# Reading an antibody's heavy-chain loops against a cytidyltransferase-like domain

The target is a cytidyltransferase-like domain-containing protein from the archaeon *Candidatus* Bathyarchaeota, and the binder is an antibody Fv, a heavy-chain and a light-chain variable domain. The structures and the effects on binding described here are all computed: plausible model predictions that no experiment has checked.

Target: MSKKAVFIGRFQPFHYGHEWLIRQKLDQGIPVLIMIRNIEPDAQNPFTVFETAAMIQRAFQDEDAELIIIPDIESVNWGRGVGYETNEFKPPEDIKRISATDIRDKIEAGDDSWKDFVNPKVAEFLEEYYQEK

Starting design: VH: QVQLVQSGAEVKKPGASVKLSCKASGFRDRHYAWSWVRQAPGQGLEWMGEILPLFRKTNYAQKFQGRVTITADTSTSTAYMELSSLRSEDTAVYYCARGRLTTNILVLSITSGGFDSWGQGTLVTVSS VL: DIQMTQSPSSLSASVGDKVTITCHASQGISSYLAWYQQKPGKAPKPLIYAASKLQSGVPSRFSGGGSGADYTLTISSLQPEDFATYYCQQYNSVPLTFGQGTKVEIK

Computed backbone of the complex, before any changes:
Amino acid sequence: MSKKAVFIGRFQPFHYGHEWLIRQKLDQGIPVLIMIRNIEPDAQNPFTVFETAAMIQRAFQDEDAELIIIPDIESVNWGRGVGYETNEFKPPEDIKRISATDIRDKIEAGDDSWKDFVNPKVAEFLEEYYQEK
Amino acid sequence: QVQLVQSGAEVKKPGASVKLSCKASGFRDRHYAWSWVRQAPGQGLEWMGEILPLFRKTNYAQKFQGRVTITADTSTSTAYMELSSLRSEDTAVYYCARGRLTTNILVLSITSGGFDSWGQGTLVTVSS
Amino acid sequence: DIQMTQSPSSLSASVGDKVTITCHASQGISSYLAWYQQKPGKAPKPLIYAASKLQSGVPSRFSGGGSGADYTLTISSLQPEDFATYYCQQYNSVPLTFGQGTKVEIK
């Protein structure tokens, strides 16, 4: 298997903040592996891991991005000389402001401006999801 | 328990197409794969394909690739199967079945679980 | 594709007998295996999922076992309503595949 840039998160929902982060590697032609933490749904995590996987799959359709669902993480540990990079990317201010909580609140309020903060394919998924309510 | 109710029996000539439906009772739930399984007279069960509506993804058995189309309408909790270019050996009872989505971390995939619901079956007869 | 082979293809048994049906996969399927019961003219009925877990409402005389590529369905004391054809099915990977069936007949 080729080496991949690994990204780990909850993605509740997947938004342009998450996408911007992944693009730092994907747009360099580096294959990515997106690890979805398996967290039981609650107020901060309303989507199942299957719904989350579907959103992300739609956002990166036909791109070199793979998805897996992993158990939730207690810690990430390594010894000396692991042989891979660790990076902290600092987004522009407009990306930094994007909030999963604000997106969910706007949807509940019927404020369509949430669509500006998610990939159009994710917006399509969320419209389908909330039409069933 | 959820009931899957299928459309009625069909009689077709060779070369025609048939489109079957399968409607689930109860509340809508997109966490299922919908499968179509057929059984020729006196024969075993044969998986034809599936749709995973959450992923807008279909998978077809190679034998039916190019002849089968499986679709779903989540607003009505209904799955459809269309089989084209019918032949006499397509005479069978066609079942819809649902399996709850499951993960297989060893092969890094999301797939159907075992079927927990089956429709009553629809007889399709193709006269030679 | 994962081929599923059941053994035996048919058997004759009396009420009260212990019946064991085996299912062999062409490769390991990590317990992603289901069992179904089918009576003539009826849809299959779910019995077992995840190799050993009983579906809701299935009598406790039914049990499943095995691992890797080899699995069993056991009926501890055969009842009149158990005369049927039994199918195993793997759901480890697409295409989903069934065994050829085991017909359990009255002796």

Residues are numbered sequentially along each chain, not by an antibody scheme.

In the model, the heavy chain makes all the main contacts. CDR-H1 lies near target Thr48, Phe50 and Glu51, and also reaches Glu132. CDR-H2 sets heavy-chain Leu54 and Phe55 against a helical surface that includes target Phe50, Ala53, Ala54 and Gln57, while heavy-chain Arg56 faces target Glu124 and Glu128. CDR-H3 covers target Phe50 and two strand residues, Ile68 and Ile69. The site is thus a greasy patch with acidic residues around it, plus one basic residue, target Arg58.

Each round below changes the working design, which is replaced only when a variant is predicted to bind better.

## CDR-H2 at position 54

The first round puts tyrosine in place of heavy-chain Leu54, and predicted affinity is about unchanged, so the working design stays as it was. Leu54 rests on target Phe50, Glu51 and Phe125, and its backbone hydrogen-bonds to target Arg58. Tyr54 keeps that backbone bond and the Phe125 contact, and adds a hydrogen bond to target Glu132, but leaves Phe50 and Glu51. The new polar contact may roughly offset the lost packing.

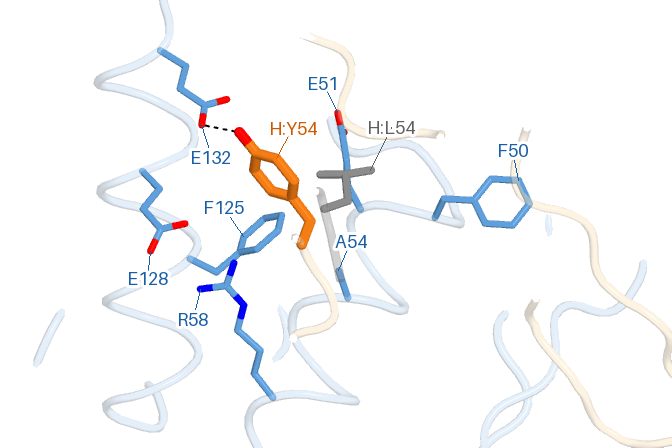
Tyrosine in place of heavy-chain Leu54 near target Phe50, Arg58, Phe125 and Glu132, with the old side chain gray, the new one orange and the target's residues blue. Throughout, dashed lines are the polar contacts of just the one model drawn; the text counts only contacts that most of the models share.

## CDR-H3 over Phe50 and the strand

The next round pairs threonine in place of heavy-chain Leu101 with tyrosine in place of heavy-chain Ile110. Predicted affinity decreases sharply, and the pair is dropped. Leu101 sits on target Phe50, and Ile110 on Phe50 and Ile69. With both changed, the model no longer places either residue reliably. Putting polar groups into a greasy contact is a likely cost, though the two mutations cannot be separated.

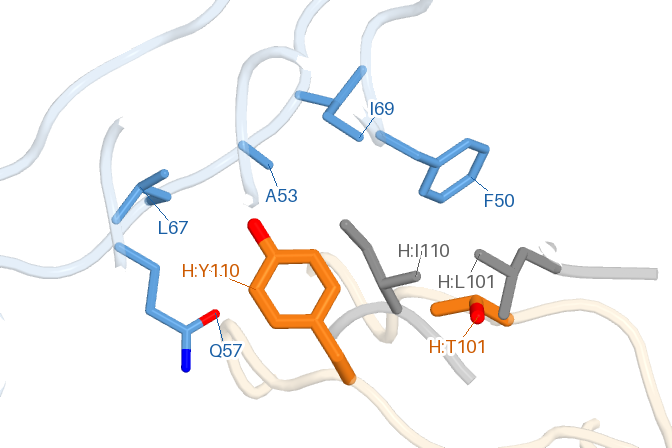
Tyrosine in place of heavy-chain Ile110 and threonine in place of heavy-chain Leu101, near target Phe50 and Ile69.

Valine in place of heavy-chain Ile110, on its own, leaves predicted affinity about level, and the working design stands. Val110 still rests on target Phe50 but loses Ile69. Valine is a slightly smaller nonpolar side chain, which probably explains both the lost contact and the small effect.

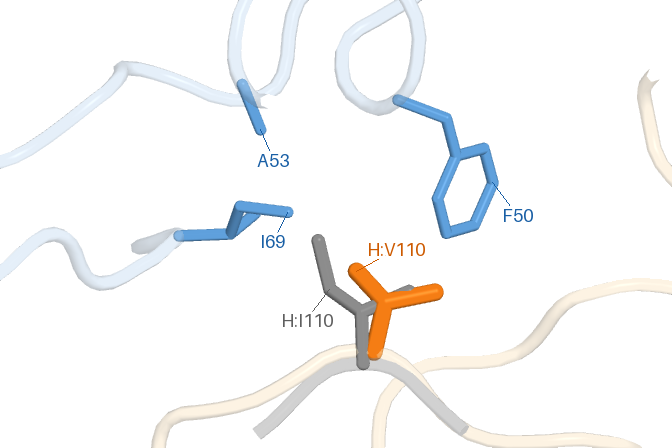
Valine in place of heavy-chain Ile110, near target Phe50 and Ile69.

## Arg56 and its acidic neighbors

This round brings phenylalanine in place of heavy-chain Arg56 and phenylalanine in place of heavy-chain Leu101. Predicted affinity decreases, and neither is kept. Arg56 forms salt bridges with target Glu124 and Glu128 while lying against target Arg58. Phe56 still touches Arg58 but, being uncharged, cannot make the salt bridges. Phe101 stays on target Phe50, as Leu101 did. The lost charge pairing is the more visible change, but no variant here tests it alone.

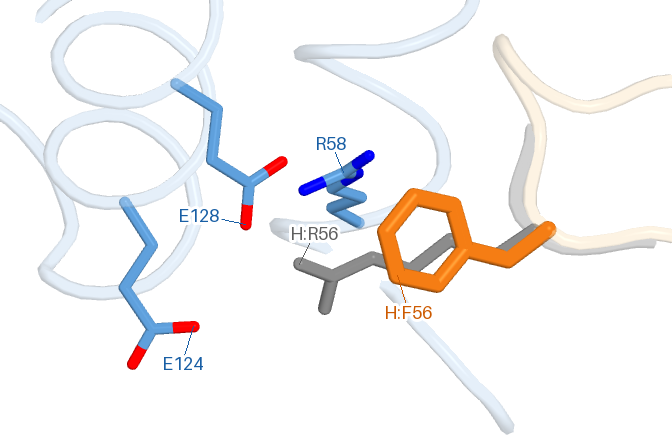
Phenylalanine in place of heavy-chain Arg56, near target Arg58, Glu124 and Glu128.

## CDR-H1 beside the helices

Glycine in place of heavy-chain Arg30 and aspartate in place of heavy-chain His31 are tried together, and predicted affinity decreases greatly. The working design keeps Arg30, which has a salt bridge with target Glu132, and His31, which hydrogen-bonds to target Thr48 and lies on Thr48, Phe50 and Glu51. Neither replacement gets a trustworthy position. The pair removes a positive charge and adds a negative one beside acidic target residues, so repulsion is a reasonable suspect.

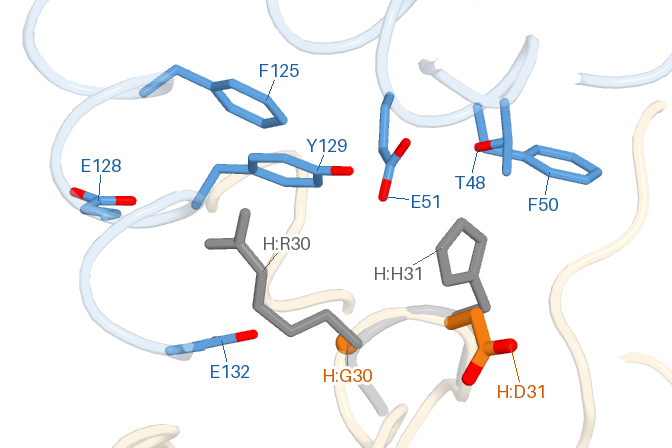
Aspartate in place of heavy-chain His31 and glycine in place of heavy-chain Arg30, laid onto the earlier design's pose near target Thr48, Glu51 and Glu132.

Phenylalanine in place of heavy-chain His31 comes next, with glycine in place of heavy-chain Leu108. Predicted affinity again falls a long way, and the working design is unchanged. Phe31 cannot form the histidine's hydrogen bond to target Thr48, and Gly108 has no side chain to cover target Ile68 as Leu108 does. Either loss could matter. The model is unsure where both new residues go, so the blame stays shared.

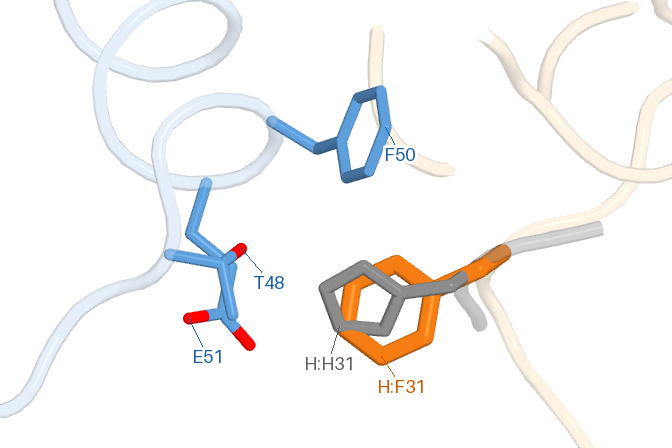
Phenylalanine in place of heavy-chain His31, near target Thr48, Phe50 and Glu51.

## The middle of CDR-H3

Leucine in place of heavy-chain Thr102 and valine in place of heavy-chain Thr103 arrive as a pair. Predicted affinity increases, and both are carried forward. Residue 102 only grazes target Phe50 before and after, while residue 103 keeps its place on Phe50 and Ile69. Elsewhere, the backbone of heavy-chain Leu108 gains a hydrogen bond to the backbone of target Ile69, and His31 no longer lies against Thr48. Swapping polar threonines for nonpolar side chains plausibly suits this greasy surface, but the pair shares the credit.

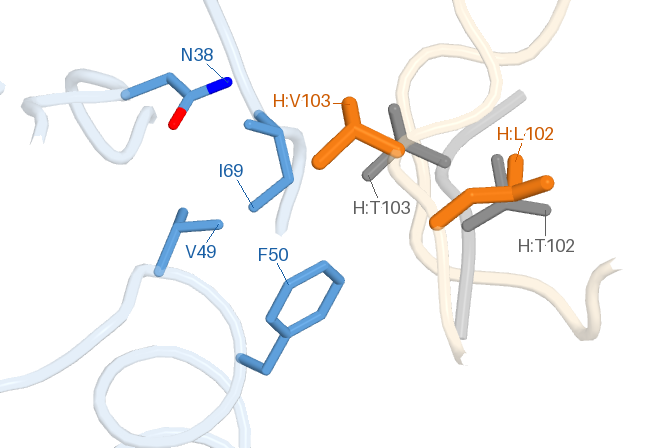
Valine in place of heavy-chain Thr103 and leucine in place of heavy-chain Thr102, near target Phe50 and Ile69.

## CDR-H2 and CDR-H3 on the shared patch

Serine in place of heavy-chain Leu54 is now combined with leucine in place of heavy-chain Ile110. Predicted affinity decreases by a large margin, and the working design remains. Ser54 keeps the backbone hydrogen bond to target Arg58 but loses contact with Phe50, Glu51 and Phe125. Leu110 covers the same two residues as Ile110, Phe50 and Ile69. Serine's small, polar side chain is the likelier problem, though not a proven one.

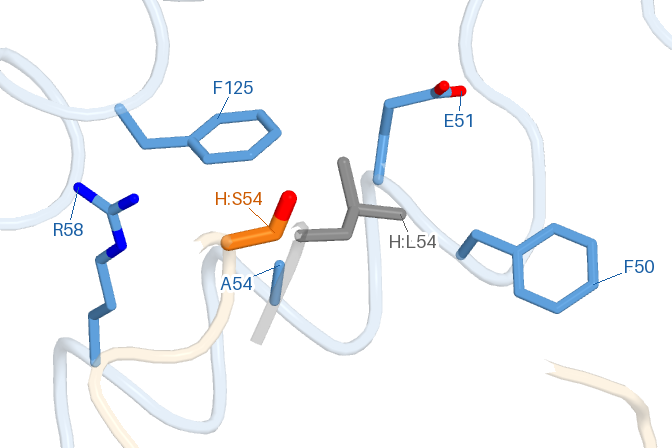
Serine in place of heavy-chain Leu54, near target Phe50, Glu51, Arg58 and Phe125.

Another pair puts valine in place of heavy-chain Phe55 and leucine in place of heavy-chain Val103. Predicted affinity drops far below that of the working design, which is retained. Phe55 lies on target Ala53, Ala54 and Gln57, and Val103 on Phe50 and Ile69. Neither substitute settles into a dependable position. Both stay nonpolar, so size is the more likely issue: valine is much smaller than phenylalanine.

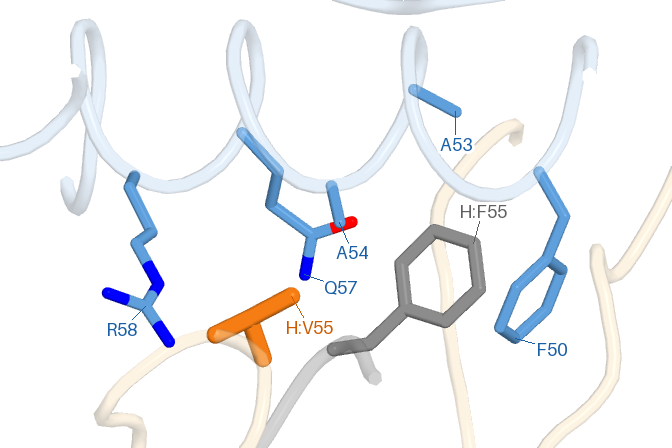
Valine in place of heavy-chain Phe55, near target Ala53, Ala54 and Gln57.

With methionine in place of heavy-chain Phe55 and phenylalanine in place of heavy-chain Leu108, predicted affinity is essentially the same, and the working design does not change. Met55 keeps target Ala53 and Ala54 but loses Gln57. Phe108 retains both the Ile68 contact and the backbone hydrogen bond to Ile69. Heavy-chain Arg56 also loses its two salt bridges, so the even result is not fully explained by contacts. Large nonpolar side chains do seem tolerated at both positions.

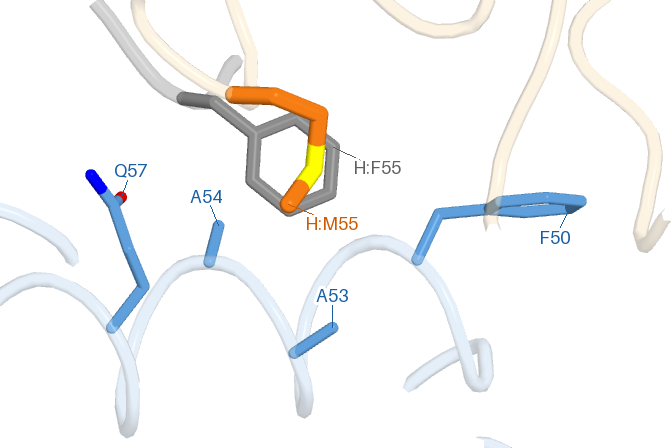
Methionine in place of heavy-chain Phe55, near target Ala53, Ala54 and Gln57.

Serine in place of heavy-chain Arg56 is joined by valine in place of heavy-chain Leu101, and predicted affinity decreases severely. Neither mutation is adopted. Serine has no charge with which to answer target Glu124 and Glu128, and valine is smaller than the leucine that covers target Phe50. Neither new residue is confidently placed, so the model cannot say which loss weighs more.

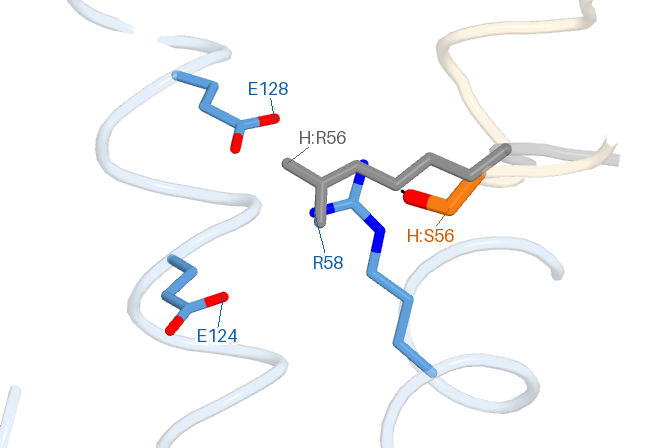
Serine in place of heavy-chain Arg56, near target Arg58, Glu124 and Glu128.

The following round has lysine in place of heavy-chain Arg56 and aspartate in place of heavy-chain Leu108. Predicted affinity decreases, and the working design holds. Lys56 retains the salt bridges with target Glu124 and Glu128. Asp108, by contrast, loses both target Ile68 and the backbone hydrogen bond to Ile69. A charged side chain fits poorly beside isoleucines, which points toward position 108, without clearing lysine.

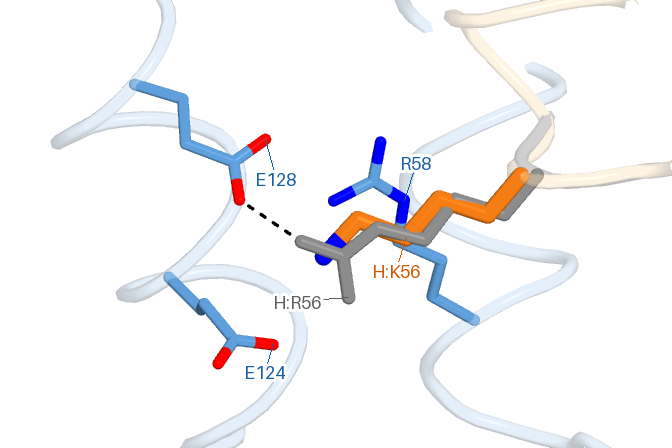
Lysine in place of heavy-chain Arg56, near target Arg58, Glu124 and Glu128.

## The outer part of CDR-H3

Glutamate in place of heavy-chain Ile105, a single mutation, is predicted to increase affinity, and it joins the working design. Neither Ile105 nor Glu105 keeps a lasting contact with the target, so the contacts do not explain the gain.

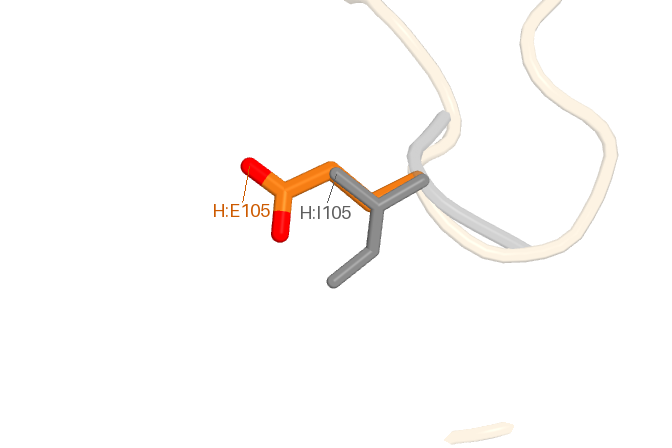
Glutamate in place of heavy-chain Ile105, with no target residue close enough to be drawn.

## CDR-H2 again, with its CDR-H3 neighbors

Histidine in place of heavy-chain Phe55, also alone, brings a decrease in predicted affinity, and phenylalanine stays. His55 still lies on target Ala53, Ala54 and Gln57, and its side chain even gains a hydrogen bond to the backbone of target Phe50. The more polar ring probably suits this largely nonpolar surface less well. Heavy-chain His31 also loses its hydrogen bond to Thr48 and its contact with Glu51.

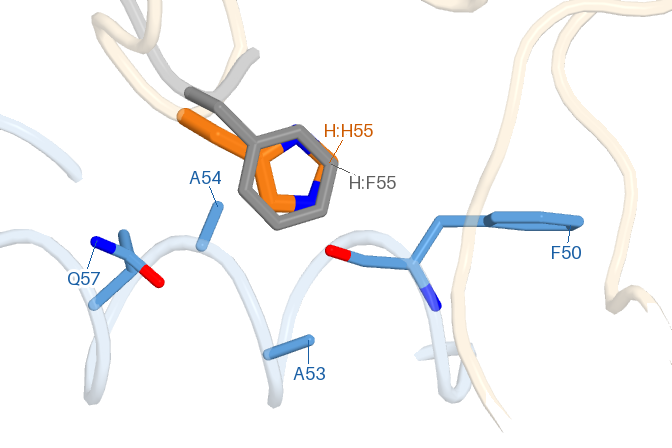
Histidine in place of heavy-chain Phe55, near target Phe50, Ala53, Ala54 and Gln57.

Tyrosine in place of heavy-chain Leu54 returns, this time with serine in place of heavy-chain Val107. Predicted affinity increases, and both enter the working design. Tyr54 now keeps target Phe50, Glu51 and Phe125, adds Ala54 and a hydrogen bond to Glu51, and retains the backbone bond to Arg58. Ser107 merely brushes Ile68. In CDR-H1, Arg28 gains a salt bridge with Glu132, while Arg30 gives up one with Glu128 and hydrogen-bonds to the backbone of Tyr129. Tyrosine's mix of aromatic and polar character may help here, but serine at 107 is never tested apart.

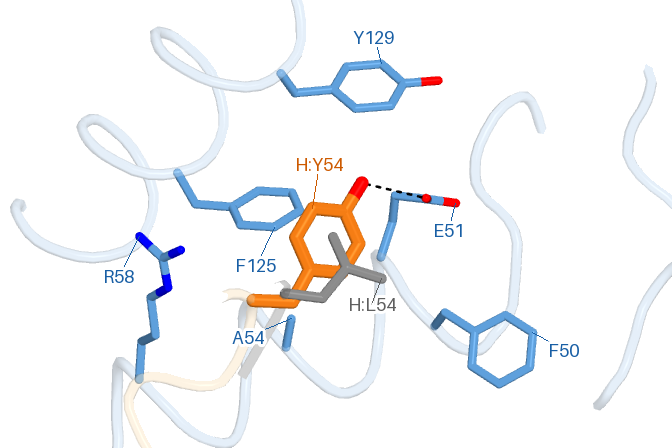
Tyrosine in place of heavy-chain Leu54, near target Phe50, Glu51, Ala54, Arg58 and Phe125.

Tyrosine in place of heavy-chain Phe55 is paired with methionine in place of heavy-chain Leu101, and predicted affinity decreases steeply. The working design is kept. Tyr55 holds the same three target residues as Phe55 and adds a hydrogen bond to the backbone of Phe50, while Met101 remains on Phe50. The listed contacts therefore look intact and do not account for the size of the loss.

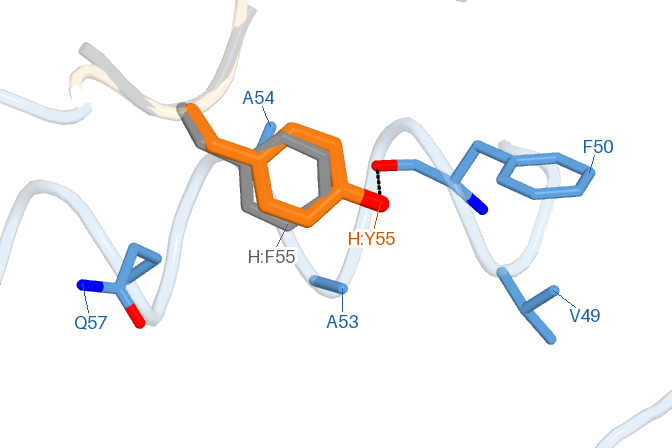
Tyrosine in place of heavy-chain Phe55, near target Phe50, Ala53, Ala54 and Gln57.

## The final heavy-chain surface

The best design overall carries Tyr54, Leu102, Val103, Glu105 and Ser107 in the heavy chain. Its predicted affinity is far higher than the starting design's, and the model is confident of the interface.

Final design: VH: QVQLVQSGAEVKKPGASVKLSCKASGFRDRHYAWSWVRQAPGQGLEWMGEILPYFRKTNYAQKFQGRVTITADTSTSTAYMELSSLRSEDTAVYYCARGRLLVNELSLSITSGGFDSWGQGTLVTVSS VL: DIQMTQSPSSLSASVGDKVTITCHASQGISSYLAWYQQKPGKAPKPLIYAASKLQSGVPSRFSGGGSGADYTLTISSLQPEDFATYYCQQYNSVPLTFGQGTKVEIK

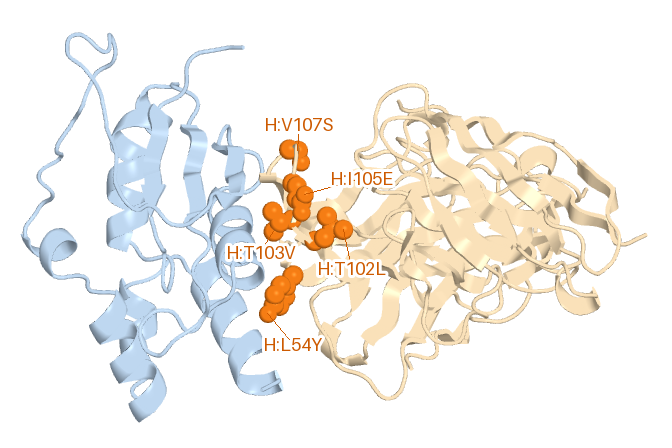
The whole final complex, with the target pale blue, the binder pale orange and the side chains that differ from the start shown as orange spheres.

## What this target wants from a binder

The predictions favor a broad nonpolar surface from CDR-H2 and CDR-H3 with positive charge at its edge. At heavy-chain position 55, phenylalanine is the safest choice: histidine alone is worse, and valine and tyrosine fare badly in pairs, while methionine holds level in one. An extra hydrogen bond there does not rescue a variant.

At position 54, tyrosine can combine packing with hydrogen bonding, though its gain appears only alongside Ser107. Serine at 54 is best avoided, with the caution that it was tried in a pair. In CDR-H3, the predictions favor nonpolar side chains at 101, 103, 108 and 110. Leucine is the best seen at 101, valine does well at 103, and 110 accepts isoleucine or valine. Glycine and aspartate at 108 both appear in losing pairs.

Arginine at 56 suits target Glu124 and Glu128, yet keeping those salt bridges does not guarantee a good result. Arg30 and His31 in CDR-H1 also look worth keeping, although each was changed only in company. Finally, Glu105 is a reminder that a mutation can be predicted to help without touching the target.